Client: The target is the cell differentiation protein rcd1 from Brassicaceae; the sequence may be just one domain of it.
Target sequence: MIIKRVDDLHNTIPSTFDSTLQNLSTCITHYPETRNRFLKADMPTYFYPLMDINLTDKPLECLRLGALGVIAHMLKLPADTAVVRYLVNTSCLQHCTKAIEIGSTESKTIAVFIINKIMSTGEGLQYCCVLPDRFFFIDGLLKKLLVYLTAMGTPCPSLFNLLVGCYTNLSYKPRTRRGLRRYLPAMLFNGTFACLLAVRLKPSHYCF
Starting binder, a 70-residue minibinder: NTSKLLKILFLLATRNFDYEEIEKLYRELDKELRDIVKKAAKRHAERGDKALKKIYEFLKKIDKEDEENN

Here is the predicted structure of the unmutated complex.
């Protein structure tokens, strides 16, 4: 579903995207050697300023979405350790934070997909959890997104599933799990999201 | 304007430093988009990339010229 979501985003903005960027995204998804060359050339960091755009005008939002899409395509297959290490070492999560703060629902969703894929690896999860300040920052960001979901008039099952996935990944660390139980938002358990669970997201392998 | 921004970023990322083409595209960008290009060049210049340092200084020179003509 997340992989299909990124592909759907690609199809949603074809008229405002450079065809070169679309071709690049396809190549880095399916060809590991091309993806490795992309990393060695330090090309992803050229897209980080696009993720940082403060404006919400539609053309600028499309640029943010495109940059997020390139990064997401690097992570689309099961998480590649080299990709995760690169993204952690270049501060990609800070740029995802900016996209979450200012971006559209689509930008927020792709940014959380990137964070979720990073967390799904041992090295990425360690990065998120090793410093208490970093863990609390990430937890605060996830809580803001849960509040954002409750304020929406229309459900967003993709973003909700990704947030649940982030909390699941964080709970893998014993130290983090104890902290999560004390601070985990009641909203996950009090029926606030029952509509998403009942209608679109049958409980399967992604429930806590 | 967004396609011109992306063209410049790809020229820099692939190390195709065509100063005439970069200048032509850059002068057509508004201030917000120019700042994005400069941020990209500056990041690499600060990490020791001498070619991107020259690009960054070139872009700043263009900005100063355009401000003085207004």
């Amino acid at each position: 579903m997340i992989i299909k979501r990124v592909d759907d985003l690609h199809n949603t903005i074809p008229s405002t995207f450079d065809s070169t960027l679309q071709n690049l995204s396809t190549c880095i998804t399916h060809y590991p050697e091309t993806r490795n060359r992309f990393l060695k050339a330090d090309m992803p960091t050229y897209f980080y300023p696009l993720m940082d755009i403060n404006l919400t005008d539609k053309p600028l939002e499309c640029l943010r979405l495109g940059a997020l899409g390139v990064i997401a395509h690097m992570l689309k297959l099961p998480a590649d350790t080299a990709v995760v290490r690169y993204l952690v070492n270049t501060s990609c999560l800070q740029h995802c934070t900016k996209a979450i703060e200012i971006g559209s629902t689509e930008s927020k969703t792709i940014a959380v997909f990137i964070i979720n894929k990073i967390m799904s690896t041992g090295e990425g999860l360690q990065y998120c959890c090793v410093l208490p300040d970093r863990f609390f920052f990430i937890d605060g960001l996830l809580k803001k997104l849960l509040v954002y979901l409750t304020a929406m008039g229309t459900p967003c099952p993709s973003l909700f599933n990704l947030l649940v996935g982030c909390y699941t990944n964080l709970s893998y660390k014993p130290r983090t799990r104890r902290g999560l139980r004390r601070y985990l938002p009641a909203m996950l358990f009090n029926g606030t999201f029952a509509c998403l669970l009942a209608v679109r997201l049958k409980p399967s392998h992604y429930c806590f | 304007n967004t396609s011109k921004l992306l063209k410049i970023l790809f020229l820099l990322a692939t190390r195709n430093f065509d100063y005439e083409e970069i200048e032509k595209l850059y002068r057509e960008l508004d201030k917000e988009l120019r700042d994005i290009v400069k941020k990209a060049a500056k990041r690499h210049a600060e990490r020791g990339d001498k070619a991107l340092k020259k690009i960054y200084e070139f872009l700043k020179k263009i900005d100063k010229e355009d401000e003085e003509n207004n």
Every structure and every outcome we discuss is computed by a model, and none has been tested at the bench.

Client: Round one is L12G, on the binder's first helix. Can I order it without worrying about losing binding?

Consultant: No, binding is predicted to drop sharply, so the starting design remains the best so far. L12 rests against the target's Y46. With glycine there, the model can't settle on a reliable placement for the residue. Glycine has no side chain to bury against that ring, which probably accounts for much of the loss.

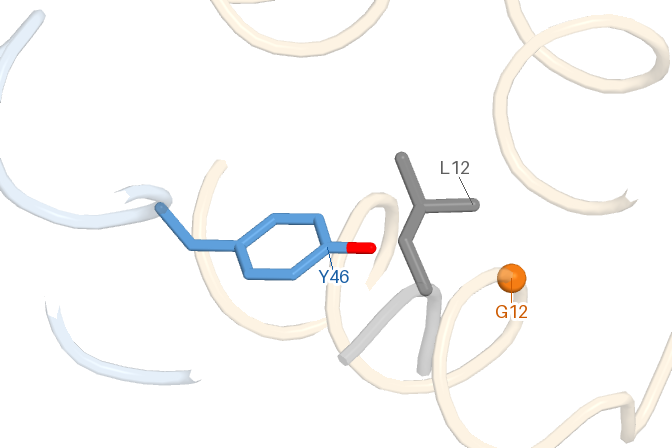
L12G, with the variant laid onto the earlier design's pose, showing the old side chain in gray, the new residue in orange and the target's Y46 in blue. The close-ups each come from a single predicted structure, whose polar contacts are dashed; only those that persist from model to model count as bonds in the text.

Client: Next is R43M, on the binder's third helix. I'm tempted to drop it from the panel. Would that mean missing a better binder?

Consultant: Yes, keep it: it is predicted to bind better, and it becomes the best design so far. R43 lies against the target's T45 and hydrogen-bonds to the backbone of T90. M43 gives up both and settles on Y48 and P49 instead. Elsewhere, the binder's K39 gains a salt bridge with the target's D52. The likely reason is that a flexible, greasy side chain suits the tyrosine and proline better than a charged one does.

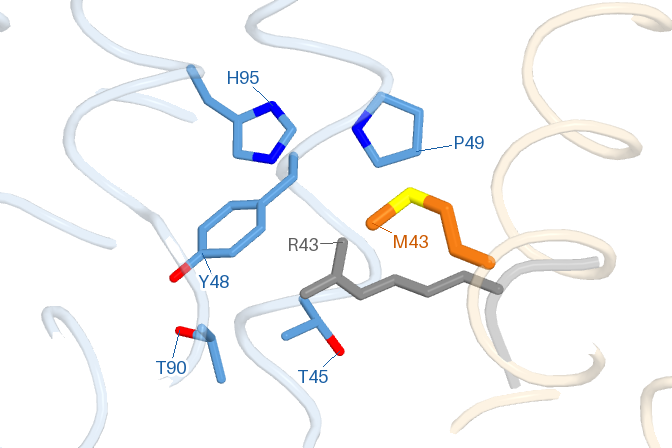
R43M, with the target's T45, Y48, P49, T90 and H95.

Client: Now A13F, back on the first helix, one residue along from L12. Does it leave binding intact?

Consultant: No, it is predicted to impair binding badly, and the R43M design stays in front. A13 is a small residue tucked against the target's M43 and Y46. The model finds no dependable position for phenylalanine there. The simplest inference is size: a large ring has to fit where a single methyl group sat.

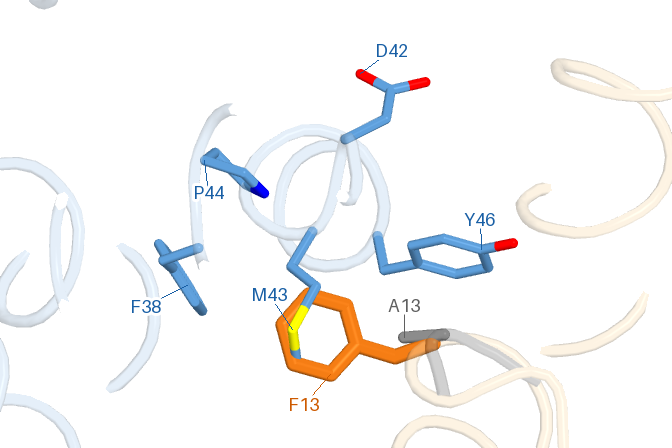
A13F, with the variant laid onto the earlier design's pose and the target's F38, D42, M43, P44 and Y46.

Client: Statement: R47Y, on the third helix, would impair recognition of the target. True?

Consultant: True, recognition is expected to be impaired, and the change is not kept. R47 forms a salt bridge with the target's D42, whereas Y47 only grazes T90. The binder's M43 and H44 both pick up contact with the target's T45, but M43 leaves Y48, H44 leaves D42, and L6 on the first helix comes away from L63. A bulky aromatic appears to be a poor fit here, though the contacts don't show exactly why.

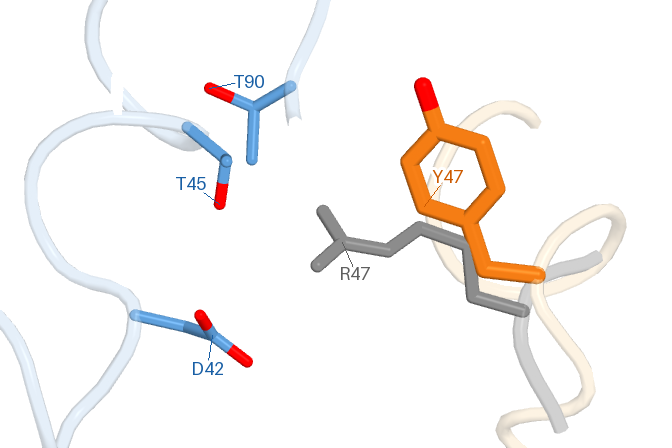
R47Y, with the target's D42, T45 and T90.

Client: The next round pairs two first-helix changes, L12W and T14G. Can I order the pair without worrying about losing binding?

Consultant: Yes, binding is predicted to improve, and the pair is carried forward into a new best design. W12 still rests on the target's Y46, as leucine did. Position 14 has no steady contact with the target before or after. Around them, the binder's R15 gains a hydrogen bond to Y46, A40 settles on P49, and H44 bonds to the backbone of T45. In exchange, K39 leaves P49, while H44 and R47 both let go of D42. Tryptophan offers Y46 a broader aromatic surface, which may help, but the two changes came together and neither can claim the credit alone.

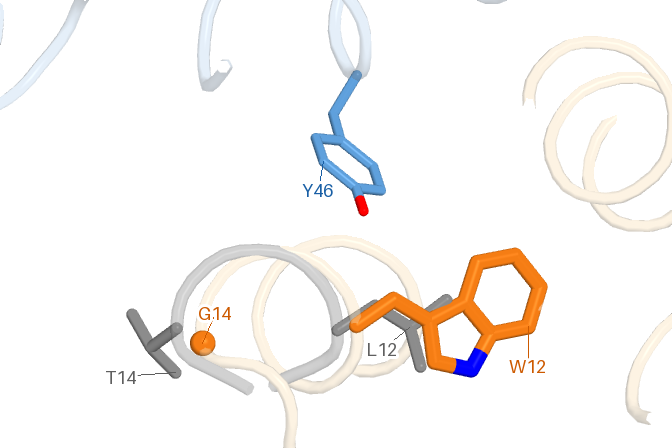
L12W with T14G, and the target's Y46.

Client: Another pair: L6K on the first helix and R47I on the third. I'm tempted to drop it. Would that mean missing a better binder?

Consultant: No, drop it; binding is predicted to decline steeply, and the best design so far is unchanged. In that design L6 sits against the target's F17 and L63, and R47 now hydrogen-bonds to the backbone of T90. After the changes, neither residue has a placement the model trusts. Putting a charge among greasy neighbors is a plausible cause, but this round can't separate position 6 from position 47.

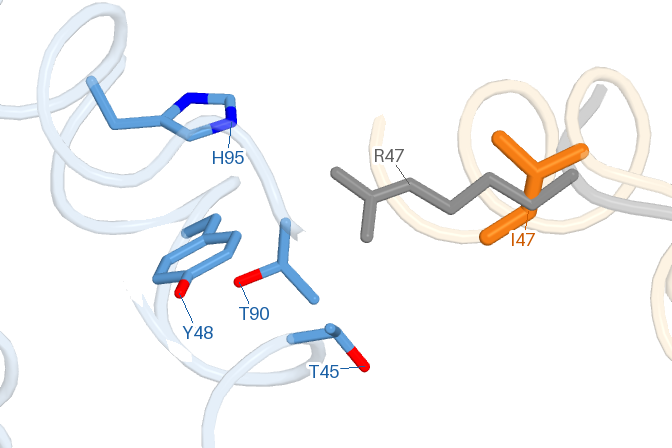
R47I, with the variant laid onto the earlier design's pose and the target's T45, Y48, T90 and H95.

Client: What about F10M, in the middle of the first helix? Does it leave binding intact?

Consultant: Yes, essentially untouched, according to the prediction. With no gain to bank, the best design keeps its phenylalanine. F10 lies against the target's M43 and F47; M10 holds on to F47 only, and the binder's L6 loses L63. Methionine is also large and greasy, which probably explains why the swap is tolerated.

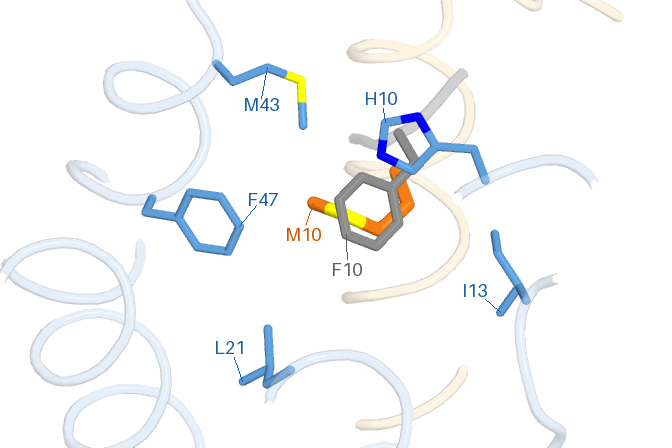
F10M, with the target's H10, I13, L21, M43 and F47.

Client: Statement: R47F would impair recognition of the target. True?

Consultant: True, recognition is predicted to suffer, so R47 stays. Its hydrogen bond to the backbone of the target's T90 disappears, and F47 makes no lasting contact of its own. The binder's L6 does pick up L21. Phenylalanine can't make the side-chain hydrogen bond that arginine made, but whether that loss is what matters is not clear from this change alone.

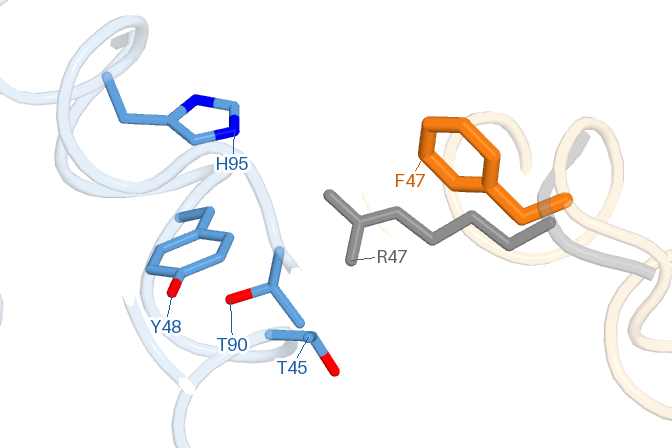
R47F, with the target's T45, Y48, T90 and H95.

Client: Two glycines next: L6G on the first helix and K39G on the third. Can I order them together without worrying about losing binding?

Consultant: No, binding likely drops, and by a wide margin in the prediction. The best design so far is kept as is. L6 covers the target's F17 and L63, while K39 has a salt bridge with D52 but also sits near K98, which carries the same charge. Neither glycine is placed with any certainty. Both positions lose their whole side chain, a likely source of the damage, though the round can't say which loss costs more.

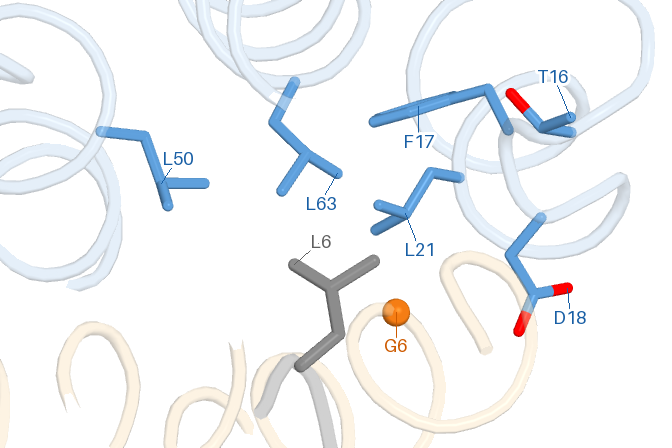
L6G, with the target's T16, F17, D18, L21, L50 and L63.

Client: L52E is on the binder's fourth helix. I'm tempted to drop it from the panel. Would that mean missing a better binder?

Consultant: No, drop it; binding is predicted to decline, and L52 stays. On paper the local contacts look richer: L52 rests on the target's Y46, and E52 does the same while adding a hydrogen bond to it. The binder's H44, however, loses its bond to the backbone of T45. The contacts don't really explain the result. One possibility is that a charged residue pays a price for sitting where a greasy one was.

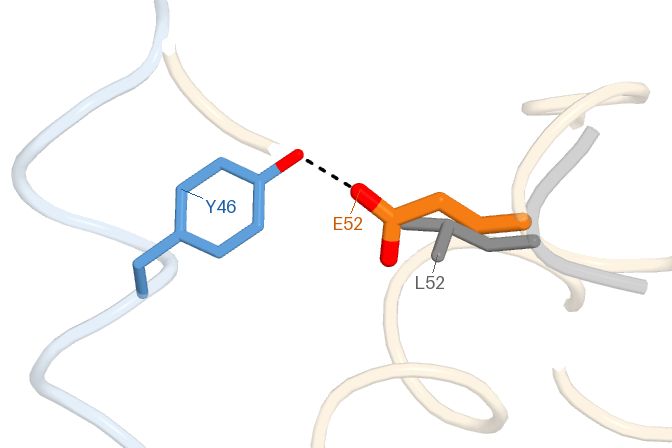
L52E, with the target's Y46.

Client: K39Y, on the third helix. Does it leave binding intact?

Consultant: Yes, and it is predicted to improve it, so Y39 joins the best design so far. K39 pairs with the target's D52 but sits uncomfortably close to K98. Y39 rests on P49 and D52 and hydrogen-bonds to both D52 and K98. A neutral, aromatic side chain with a hydroxyl can probably satisfy this mixed patch without the clash of like charges.

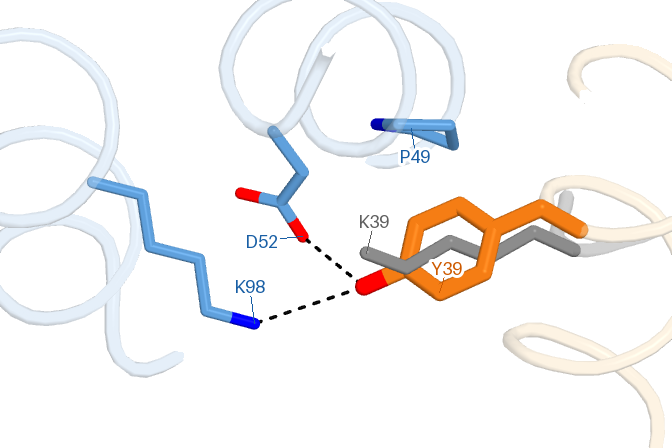
K39Y, with the target's P49, D52 and K98.

Client: Statement: A13S together with R15H, the latter in the loop after the first helix, would impair recognition of the target. True?

Consultant: True, recognition is predicted to be badly impaired, and neither change is kept. S13 still touches the target's M43 and Y46, just as alanine did. R15 had a hydrogen bond to Y46, and H15 scarcely reaches it. The binder's W12 and L52 also come off Y46, and R47 loses the backbone of T90. So the grip on Y46 loosens from several sides, but which of the two changes sets that off can't be told.

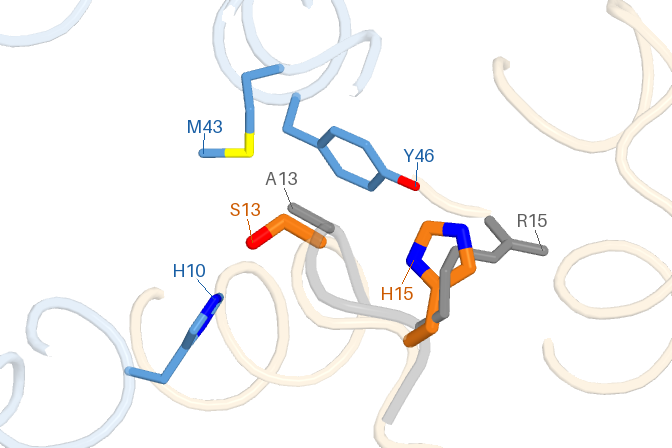
A13S with R15H, and the target's H10, M43 and Y46.

Client: Back to position 47 with R47N. Can I order it without worrying about losing binding?

Consultant: Yes, binding is expected to hold steady, though with no advantage, so the arginine remains. N47 makes no lasting contact and the hydrogen bond to the backbone of the target's T90 is gone, while the binder's L5 gains L63. That is informative: losing the T90 bond need not be costly. The trouble with tyrosine and phenylalanine at 47 more likely lies in the bulky aromatic rings themselves.

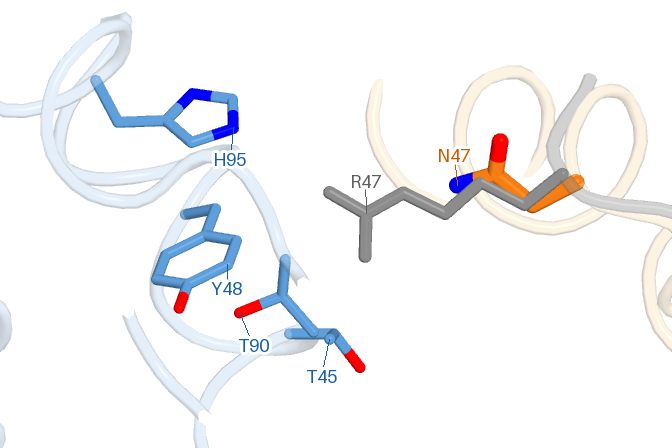
R47N, with the target's T45, Y48, T90 and H95.

Client: K7Y, on the first helix. I'm tempted to drop it. Would that mean missing a better binder?

Consultant: No, it is predicted to bind about the same, and the best design so far keeps K7. The lysine has no steady contact with the target. Y7 finds one, resting against I13, yet the prediction barely moves. An extra contact at this spot seems to add little.

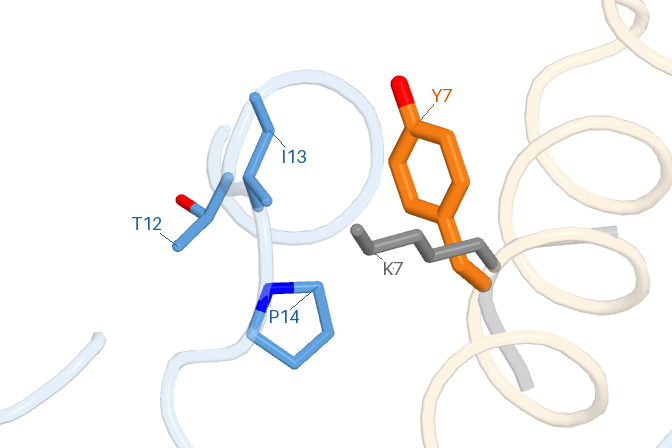
K7Y, with the target's T12, I13 and P14.

Client: Y39V revisits the third helix. Does it leave binding intact?

Consultant: No, it is predicted to impair binding severely, so Y39 stays. The tyrosine's contacts with the target's P49 and D52, and its hydrogen bonds to D52 and K98, shrink to a glancing touch on P49. Valine is smaller and can't hydrogen-bond through its side chain, so it probably leaves this patch unsatisfied.

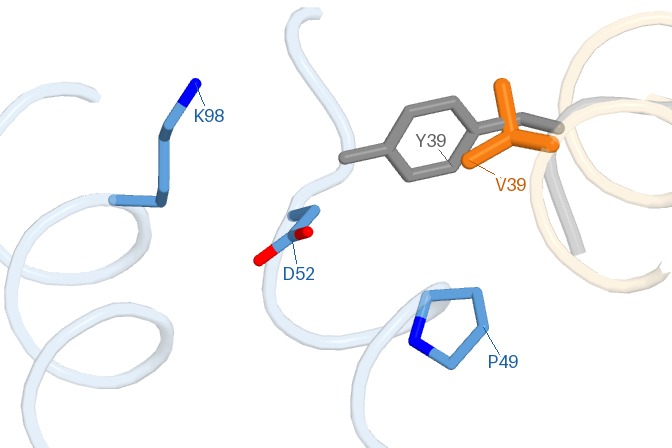
Y39V, with the target's P49, D52 and K98.

Client: Statement: I36N with Y39K, both on the third helix, would impair recognition of the target. True?

Consultant: True, a large loss of recognition is predicted, and the pair is set aside. I36 rests on the target's I53, and Y39 makes the contacts just described; the model is unsure where either replacement goes. Lysine stood at 39 in an earlier best design, so it is workable there. That shifts suspicion to the polar asparagine facing I53, though the pair was never split to check.

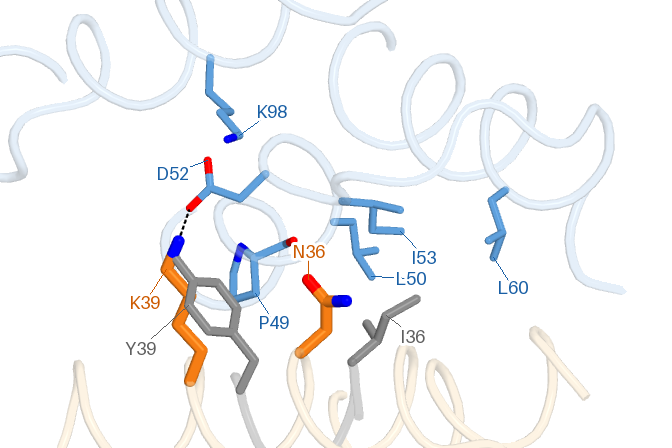
Y39K with I36N, and the target's P49, L50, D52, I53, L60 and K98.

Client: Y39F removes only the tyrosine's hydroxyl. Can I order it without worrying about losing binding?

Consultant: No, binding likely drops, so the tyrosine is retained. F39 still rests on the target's P49 and D52, but the hydrogen bonds to D52 and K98 are gone. The binder's R47 also loses the backbone of T90, a loss that R47N suggests is affordable. The missing hydroxyl is therefore the likelier cause.

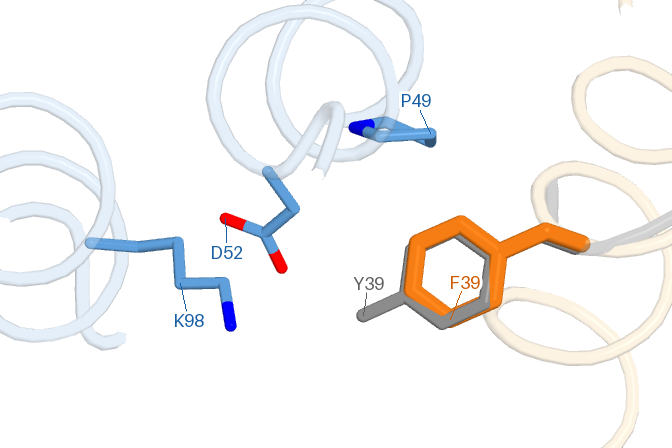
Y39F, with the target's P49, D52 and K98.

Client: One more pair on the third helix: E32D and M43Y. I'm tempted to drop it. Would that mean missing a better binder?

Consultant: No, it is predicted to bind about the same, and the best design stands. D32 behaves like E32, touching the target's L55 with its like charge still near D57. Y43 keeps the methionine's contacts with Y48, P49 and H95 and adds a hydrogen bond to H95. Meanwhile the binder's L5 gains L63, W12 leaves Y46 and R47 leaves T90. These gains and losses may simply offset each other.

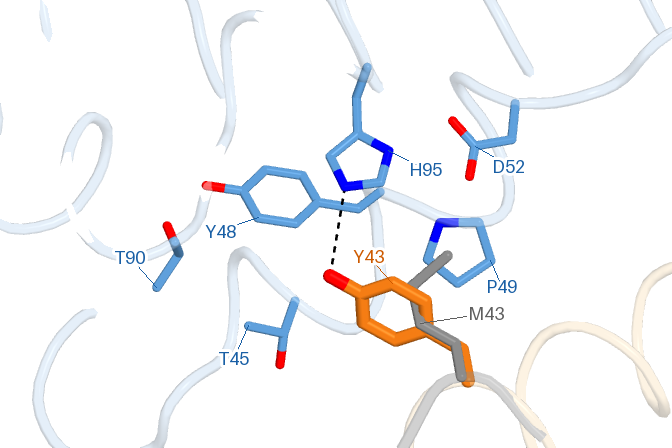
M43Y, with the target's T45, Y48, P49, D52, T90 and H95.

Client: So which design finishes on top?

Consultant: The one carrying R43M, L12W, T14G and K39Y. It is predicted to be far better than the starting design, with a confidently modelled interface.
Final sequence: NTSKLLKILFLWAGRNFDYEEIEKLYRELDKELRDIVKYAAKMHAERGDKALKKIYEFLKKIDKEDEENN

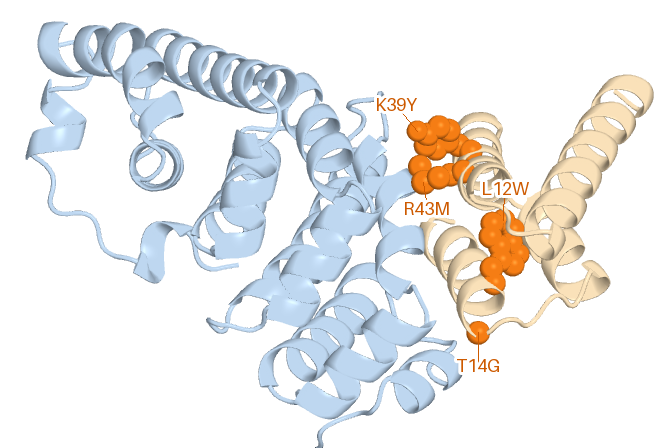
The whole final complex, with the target in pale blue, the binder in pale orange and the side chains that differ from the start as orange spheres.

Client: What does this target want from a binder?

Consultant: The predictions favor a greasy first helix. Position 12 needs a large hydrophobic side chain against the target's Y46: glycine fails, and tryptophan does well, though it arrived with T14G. Position 10 accepts phenylalanine or methionine. Leucine at 6 suits F17 and L63; lysine and glycine there both appeared in losing pairs, so the case is suggestive. Position 13 should stay small, since phenylalanine is far worse, and serine's part in its failed pair is unresolved. Keeping R15 is prudent for the same reason.

On the third helix, position 39 matters most clearly. It wants an aromatic ring with a hydroxyl, to cover P49 and reach D52 and K98; phenylalanine falls short and valine fails badly. Position 43 favors methionine over arginine beside Y48 and P49, and tyrosine looks comparable, though it was tried only alongside E32D. Isoleucine at 36 is probably worth keeping against I53. At 47, arginine or asparagine will do, but avoid tyrosine and phenylalanine. On the fourth helix, keep leucine at 52 rather than glutamate.

The broader lesson is to match the character of each patch rather than collect contacts: K7Y and L52E each gain one, and neither is predicted to bind better.